Designing a minibinder against a bacterial retinol dehydrogenase

How does a small protein grip a surface that mixes charged side chains, oily patches and exposed backbone? This site on a retinol dehydrogenase protein from Pseudomonadota has all three, spread over helices, loops and the tail of the chain. Burying the oily parts is favorable, but polar groups that lose their water need new partners. No experiments stand behind the structures or binding outcomes here; all are predictions.

The target sequence is: MNTEQNKQTVIDFFDQMSNGNVEGFVNLYHEGGAVWTSGDTLISGTQKKAEIVEFAGRIYEAFPDGIKFKIISMTAEDDRVAVEAESEGMHVSGVMYQNFYHFLFIFKNGKVLLLKEYMDTEKVTDILCGGQRPVL

The starting binder has 91 residues: MKTMSFAEFNELVRRLEREGASDEEIVETAKELARRYLLPEEAAELIARIDAAAERGKGRPSYPSPFGGSYAMNILLNAYKIINAAVRARQ

Modelled complex:
Amino acid sequence: MNTEQNKQTVIDFFDQMSNGNVEGFVNLYHEGGAVWTSGDTLISGTQKKAEIVEFAGRIYEAFPDGIKFKIISMTAEDDRVAVEAESEGMHVSGVMYQNFYHFLFIFKNGKVLLLKEYMDTEKVTDILCGGQRPVL
Amino acid sequence: MKTMSFAEFNELVRRLEREGASDEEIVETAKELARRYLLPEEAAELIARIDAAAERGKGRPSYPSPFGGSYAMNILLNAYKIINAAVRARQ
């Protein structure tokens, strides 16, 4: 199966994230998979699957009542799905976090080999990271 | 020599949180990692940067988020990333 299967996997990925099913969305990564987060924030950079397994649960520490993702559009070609999306969740600080994203999913054998995450990094810094930036 | 895995680092961070480690204890932990995994000259350079960053961060309040907690934890995370990159570059 090809681009249609890849798009369904993207839908499943965000459904699992929105429902707090950490194991569910982590299992959609290829064994060699990774996520890359854009910018120079405290959370930016690459995490391999083993790191994702250890870190993904902290998302729900940040959003005790969950974070909901909504897919606005998808464009698929070859091994890639480009996604426009938005999210919303009450951050544990008591501030509503809302963001707009571009996600590029790159697939291998029906699994996510690389997820590239792009978003408004000012909101990431201000709300998720408490206004803090890398200091070294 | 290999660096500390992310799983080991995450457990270190959670232990410091559980124990209620002071900012000073967390900053010292970052310097200990530098001494353990870097060549002496690299460690000294990073330790100087850590000390300068810790001085700049004195008195800053903690933030209730797993991603941007205290200034000391920010230093520890940054140090781990720098150490990890330096060790990988040698291999």

Each trial makes replacements in the working design, the best so far, and is compared with it. Residues belong to the binder unless identified as the target's.

Are N10→L and R14→K a good idea for binding? In helix 1, N10 hydrogen-bonds to target R58, while R14 sits near that like charge and forms a salt bridge with target E61.

Result: Bad idea; predicted binding drops, and the binder cannot be placed reliably. Leucine's side chain cannot hydrogen-bond, which may contribute, but either replacement could be responsible.

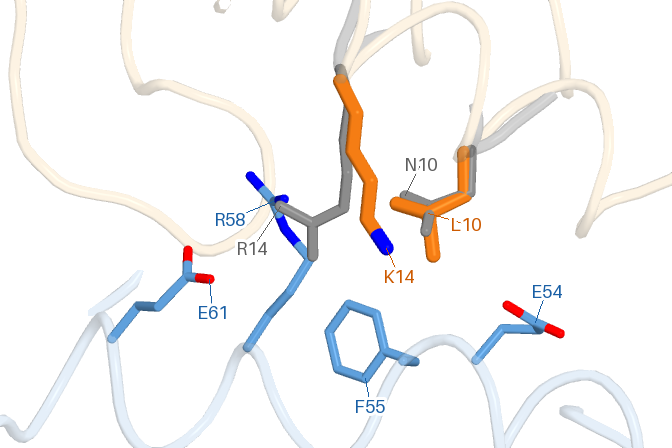
N10→L and R14→K, with old side chains in gray, new ones in orange, and target E54, F55, R58 and E61 in blue. The close-ups each come from a single predicted structure, whose polar contacts are dashed; the text goes by what most predictions agree on, which may be fewer bonds.

Do V13→M and R49→M leave affinity intact? V13 in helix 1 grazes target R58. R49 in helix 3 rests against target L136 and hydrogen-bonds to its backbone.

Result: Yes, predicted affinity is about the same, and the pair is not kept. The methionines touch the same partners, although positions 49 and 78 lose hydrogen bonds. Methionine's packing may compensate.

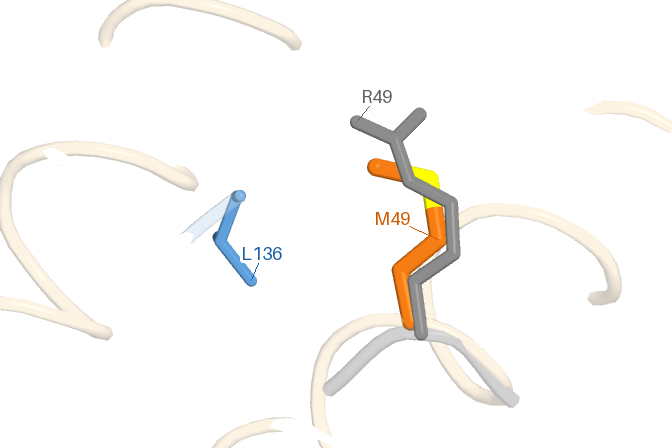
R49→M beside target L136.

Does N78→Q compromise binding? N78 in helix 4 lies against target P134 and L136 and hydrogen-bonds to the backbone of target V135.

Result: It doesn't; it strengthens predicted binding and joins the working design. Q78 adds packing with target L42 and V135 and a hydrogen bond to the backbone of target L136, while F67 loses target L128. The extra carbon probably lets the amide fit the tail more comfortably.

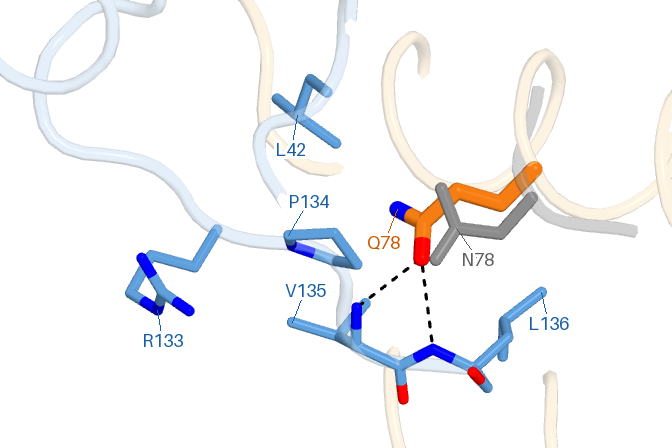
N78→Q with target L42 and R133 through L136.

Does R56→F hurt binding? R56 in helix 3 hydrogen-bonds to the backbone of target V135.

Result: Yes, it hurts predicted binding. F56 finds no lasting partner, probably because a nonpolar ring cannot replace a hydrogen-bond donor.

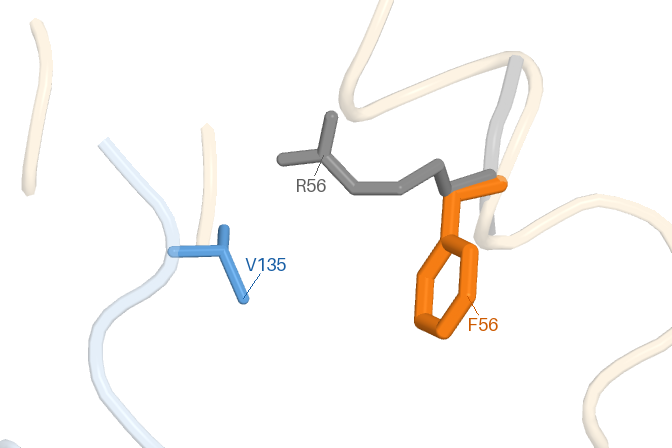
R56→F with target V135.

Is L46→Y a good idea or a bad one? L46 in helix 3 only brushes target L136.

Result: A bad one, as computed affinity falls. Y46 makes no stable target contact, and its bulk may fit poorly within the binder.

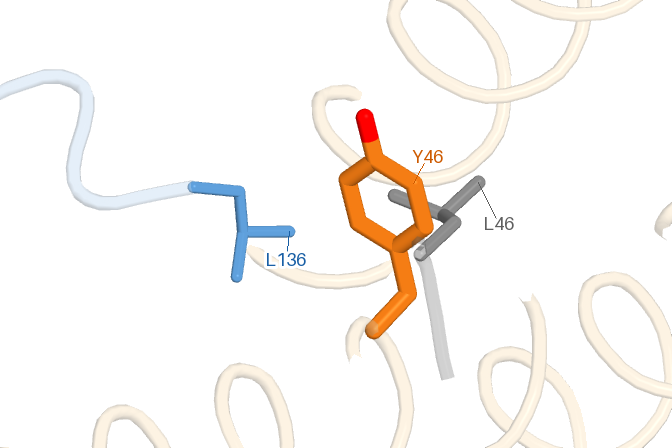
L46→Y with target L136.

Does affinity survive P64→Y? P64, in the binder's loop, sits against target V92 and S93.

Result: Yes, modelled affinity holds steady, and the working design keeps proline. Y64 has no consistent target contact, suggesting that this packing contributes little.

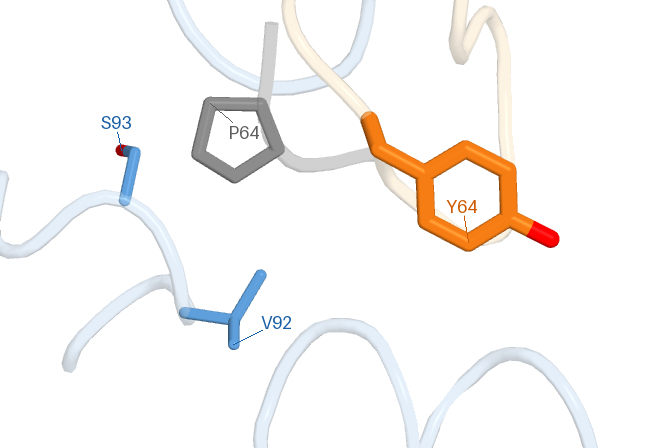
P64→Y with target V92 and S93.

Do A7→R and I75→F compromise binding? A7 in helix 1 meets target E54, and I75 in helix 4 skims target V135 and L136.

Result: Yes, predicted binding is compromised. R7 meets target E54 without a salt bridge. F75 settles against target V135, but R56 and Y71 lose that residue, and K81 loses its hydrogen bond to target L42. The ring may displace useful neighbors, though its effect is not isolated.

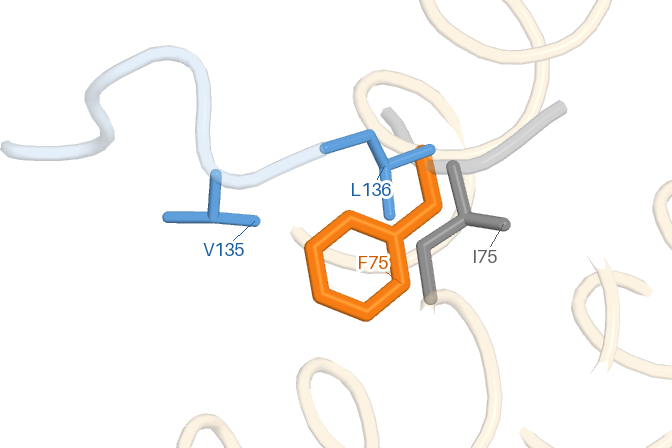
I75→F with target V135 and L136.

Do R14→E and P64→Q hurt binding? R14 pairs with target E61 near target R58, and P64 touches target V92 and S93.

Result: Yes, computed binding suffers. Neither new side chain holds a target contact. Since position 64 tolerates tyrosine, the charge reversal is the likelier cause.

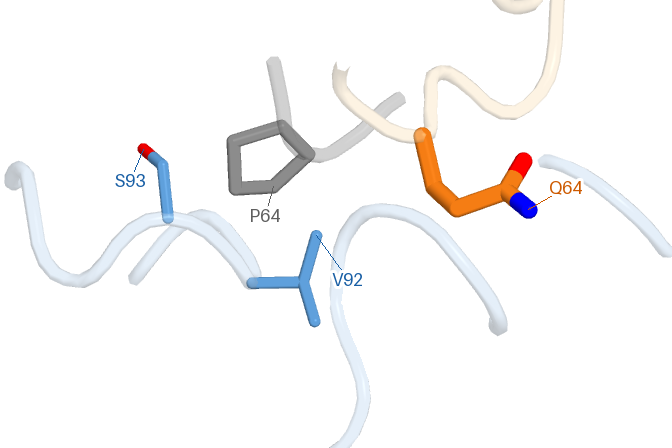
P64→Q with target V92 and S93.

Is combining R56→V with Q78→L a good idea? Both original residues hydrogen-bond to the backbone of the target's tail.

Result: No, predicted binding drops. V56 loses contact, and L78 lies against target P134 and L136 without hydrogen bonds. The binder's loop also sheds contacts. Oily side chains seem poor substitutes where exposed backbone needs partners.

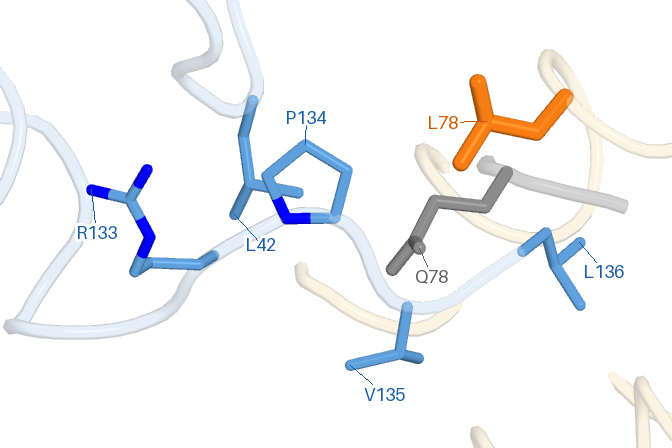
Q78→L with target L42 and R133 through L136.

Do R14→H and Y71→Q leave affinity intact? R14 makes the salt bridge to target E61, and Y71 in helix 4 leans on target V135.

Result: No, modelled affinity drops. H14 hydrogen-bonds to target R58 instead, and Q71 scarcely reaches target Q132 and V135. Losing either the charge pair or the aromatic packing could explain it.

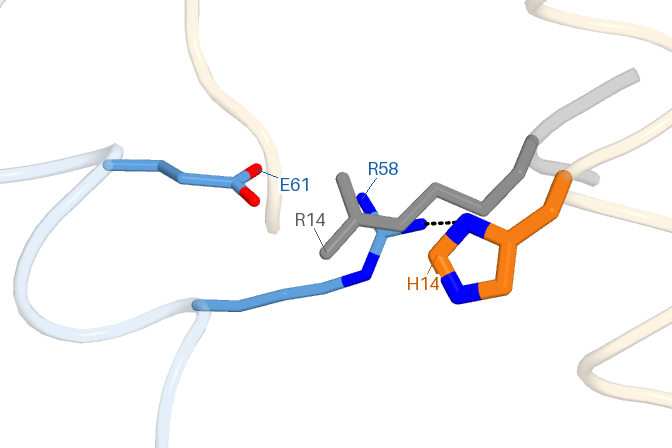
R14→H with target R58 and E61.

Do A53→R and Q78→A compromise binding? A53 in helix 3 nestles against target V135, whose backbone Q78 holds.

Result: Yes, predicted binding is severely compromised, and no dependable bound arrangement emerges. Arginine may crowd the target's tail while alanine removes hydrogen bonds to it, but the effects cannot be separated.

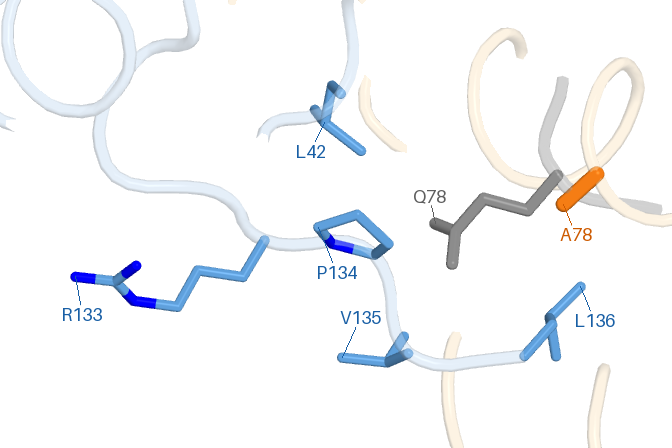
Q78→A with target L42 and R133 through L136.

Do Y63→K and Q78→N hurt binding? Loop residue Y63 currently touches target G130 and Q132, while Q78 spans target L42 and the tail.

Result: Yes, predicted binding falls sharply. K63 retains only target G130. N78 loses some packing but keeps the backbone hydrogen bonds, so those alone do not explain glutamine's earlier advantage. Removing the aromatic ring probably adds to the cost of reverting.

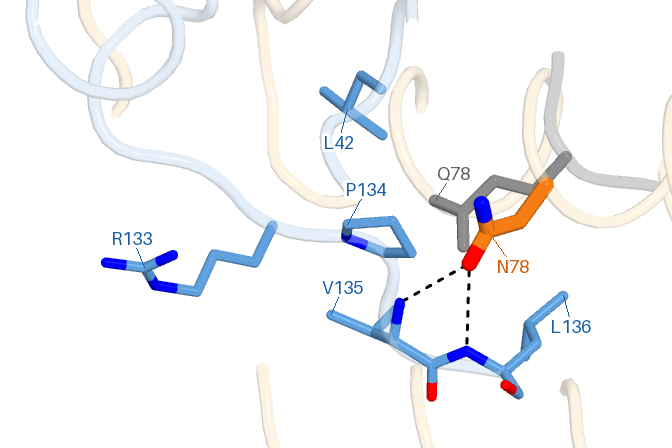
Q78→N with target L42 and R133 through L136.

Is N84→E a good idea or a bad one? N84 in helix 4 has no regular contact with the target.

Result: A good one; predicted affinity rises greatly, and E84 enters the working design. It has no steady target partner either. Elsewhere, Y63 gains packing with target I127 and S65 hydrogen-bonds to target H91, while Q78 and K81 release target L42. An indirect effect of charge or helix stability is possible, but the contacts do not establish the cause.

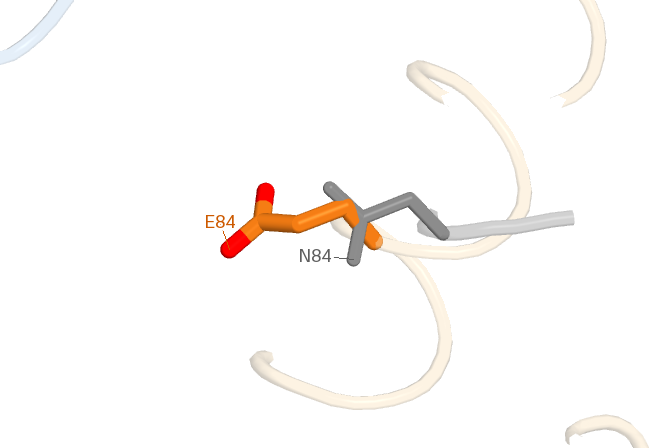
N84→E, with no target residue close enough to draw.

Do Y63→Q and Q78→R preserve affinity? Y63 now lies among target H91, S93, I127, C129 and G130, hydrogen-bonding to the serine and the isoleucine's backbone. Q78 still holds the tail's backbone.

Result: No, computed affinity drops steeply. Q63 touches only target G130, and R78 packs against the tail without hydrogen bonds. R49 and I50 also lose interactions with target L136. Loosening both patches at once probably explains the large loss.

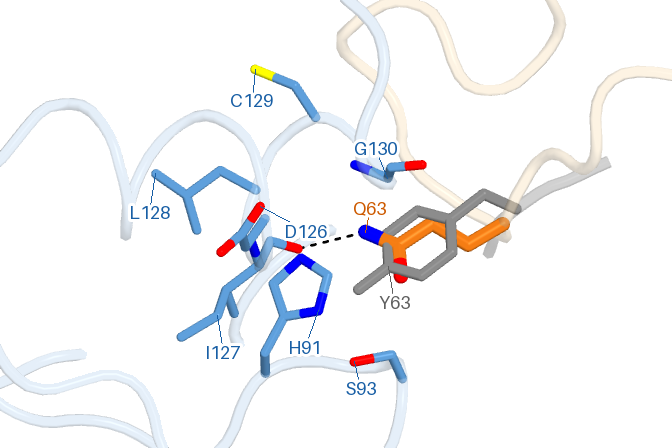
Y63→Q with target H91, S93 and D126 through G130.

Does A86→E compromise binding? A86 in helix 4 makes no sustained target contact.

Result: Yes, predicted binding weakens. E86 makes none either, so contacts offer no explanation. Simply adding negative charge to this helix is apparently not enough.

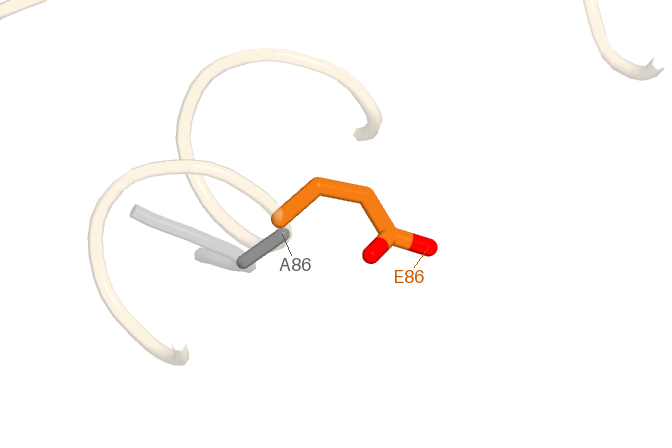
A86→E, with no target residue near enough to show.

Does S65→I hurt binding? Loop residue S65 hydrogen-bonds to target H91 and the backbone of target L128.

Result: Yes, modelled binding suffers badly. I65 presses against target H91 and C129 without those bonds, and neighboring Y63 and F67 lose some packing. A small hydroxyl probably seats the loop in a way that a branched hydrocarbon cannot.

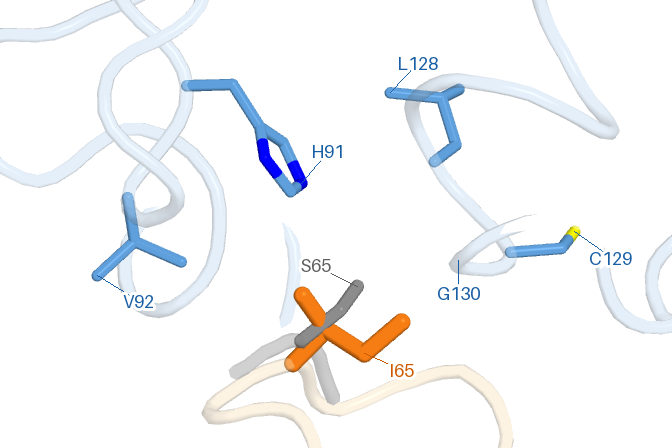
S65→I with target H91, V92 and L128 through G130.

Are R60→K and Y80→F a good idea? Neither R60 in the loop nor Y80 in helix 4 steadily touches the target.

Result: Good idea; predicted affinity rises, and both are kept. K60 and F80 also lack lasting target contacts, so the gain is unexplained and cannot be credited to either alone.

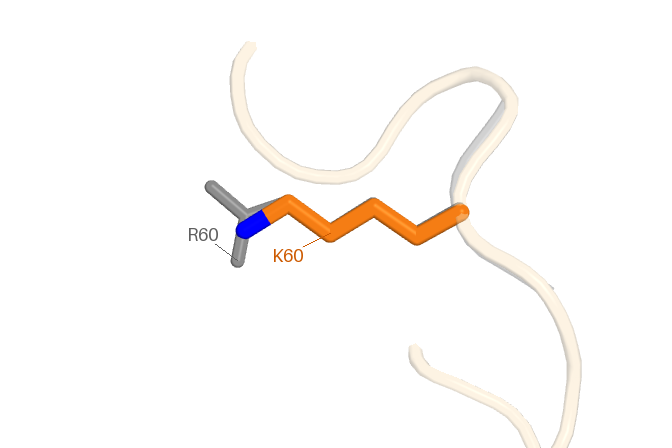
R60→K, with no target residue within drawing range.

The best design carries R60→K, N78→Q, Y80→F and N84→E. It is predicted to bind far better than the start, with a confidently modelled interface.

Its sequence is: MKTMSFAEFNELVRRLEREGASDEEIVETAKELARRYLLPEEAAELIARIDAAAERGKGKPSYPSPFGGSYAMNILLQAFKIIEAAVRARQ

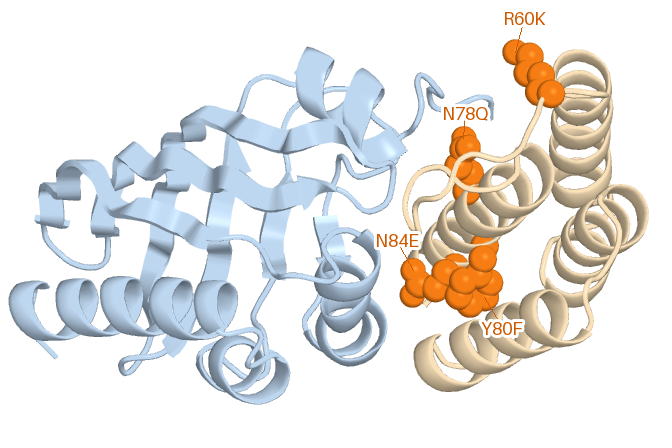
The final complex, with the target in pale blue, the binder in pale orange and side chains that differ from the start as orange spheres.

The predictions favor a binder that meets the target's tail with both hydrogen bonds and packing. Glutamine at 78 and arginine at 56 bond to its backbone, while I50, small A53, Y71 and I82 surround target V135 and L136. Position 49 appears to accept methionine as well as arginine. In the binder's loop, the favored arrangement has tyrosine at 63 and a small hydroxyl at 65 near target H91, with F67 against target I43, I59 and L128; position 64 is more forgiving. Helix 1 contributes aromatic F6 and polar N10, which bonds to target R58.

Away from direct contact, the predictions favor E84 and the K60 and F80 pair. They also support retaining R14, although its salt bridge is absent from the final model. They argue against trading backbone hydrogen bonds for oily side chains at 56, 65 or 78, adding bulk around the target's tail, and giving up the rings at 63 and 71, though several of these warnings rest on paired replacements.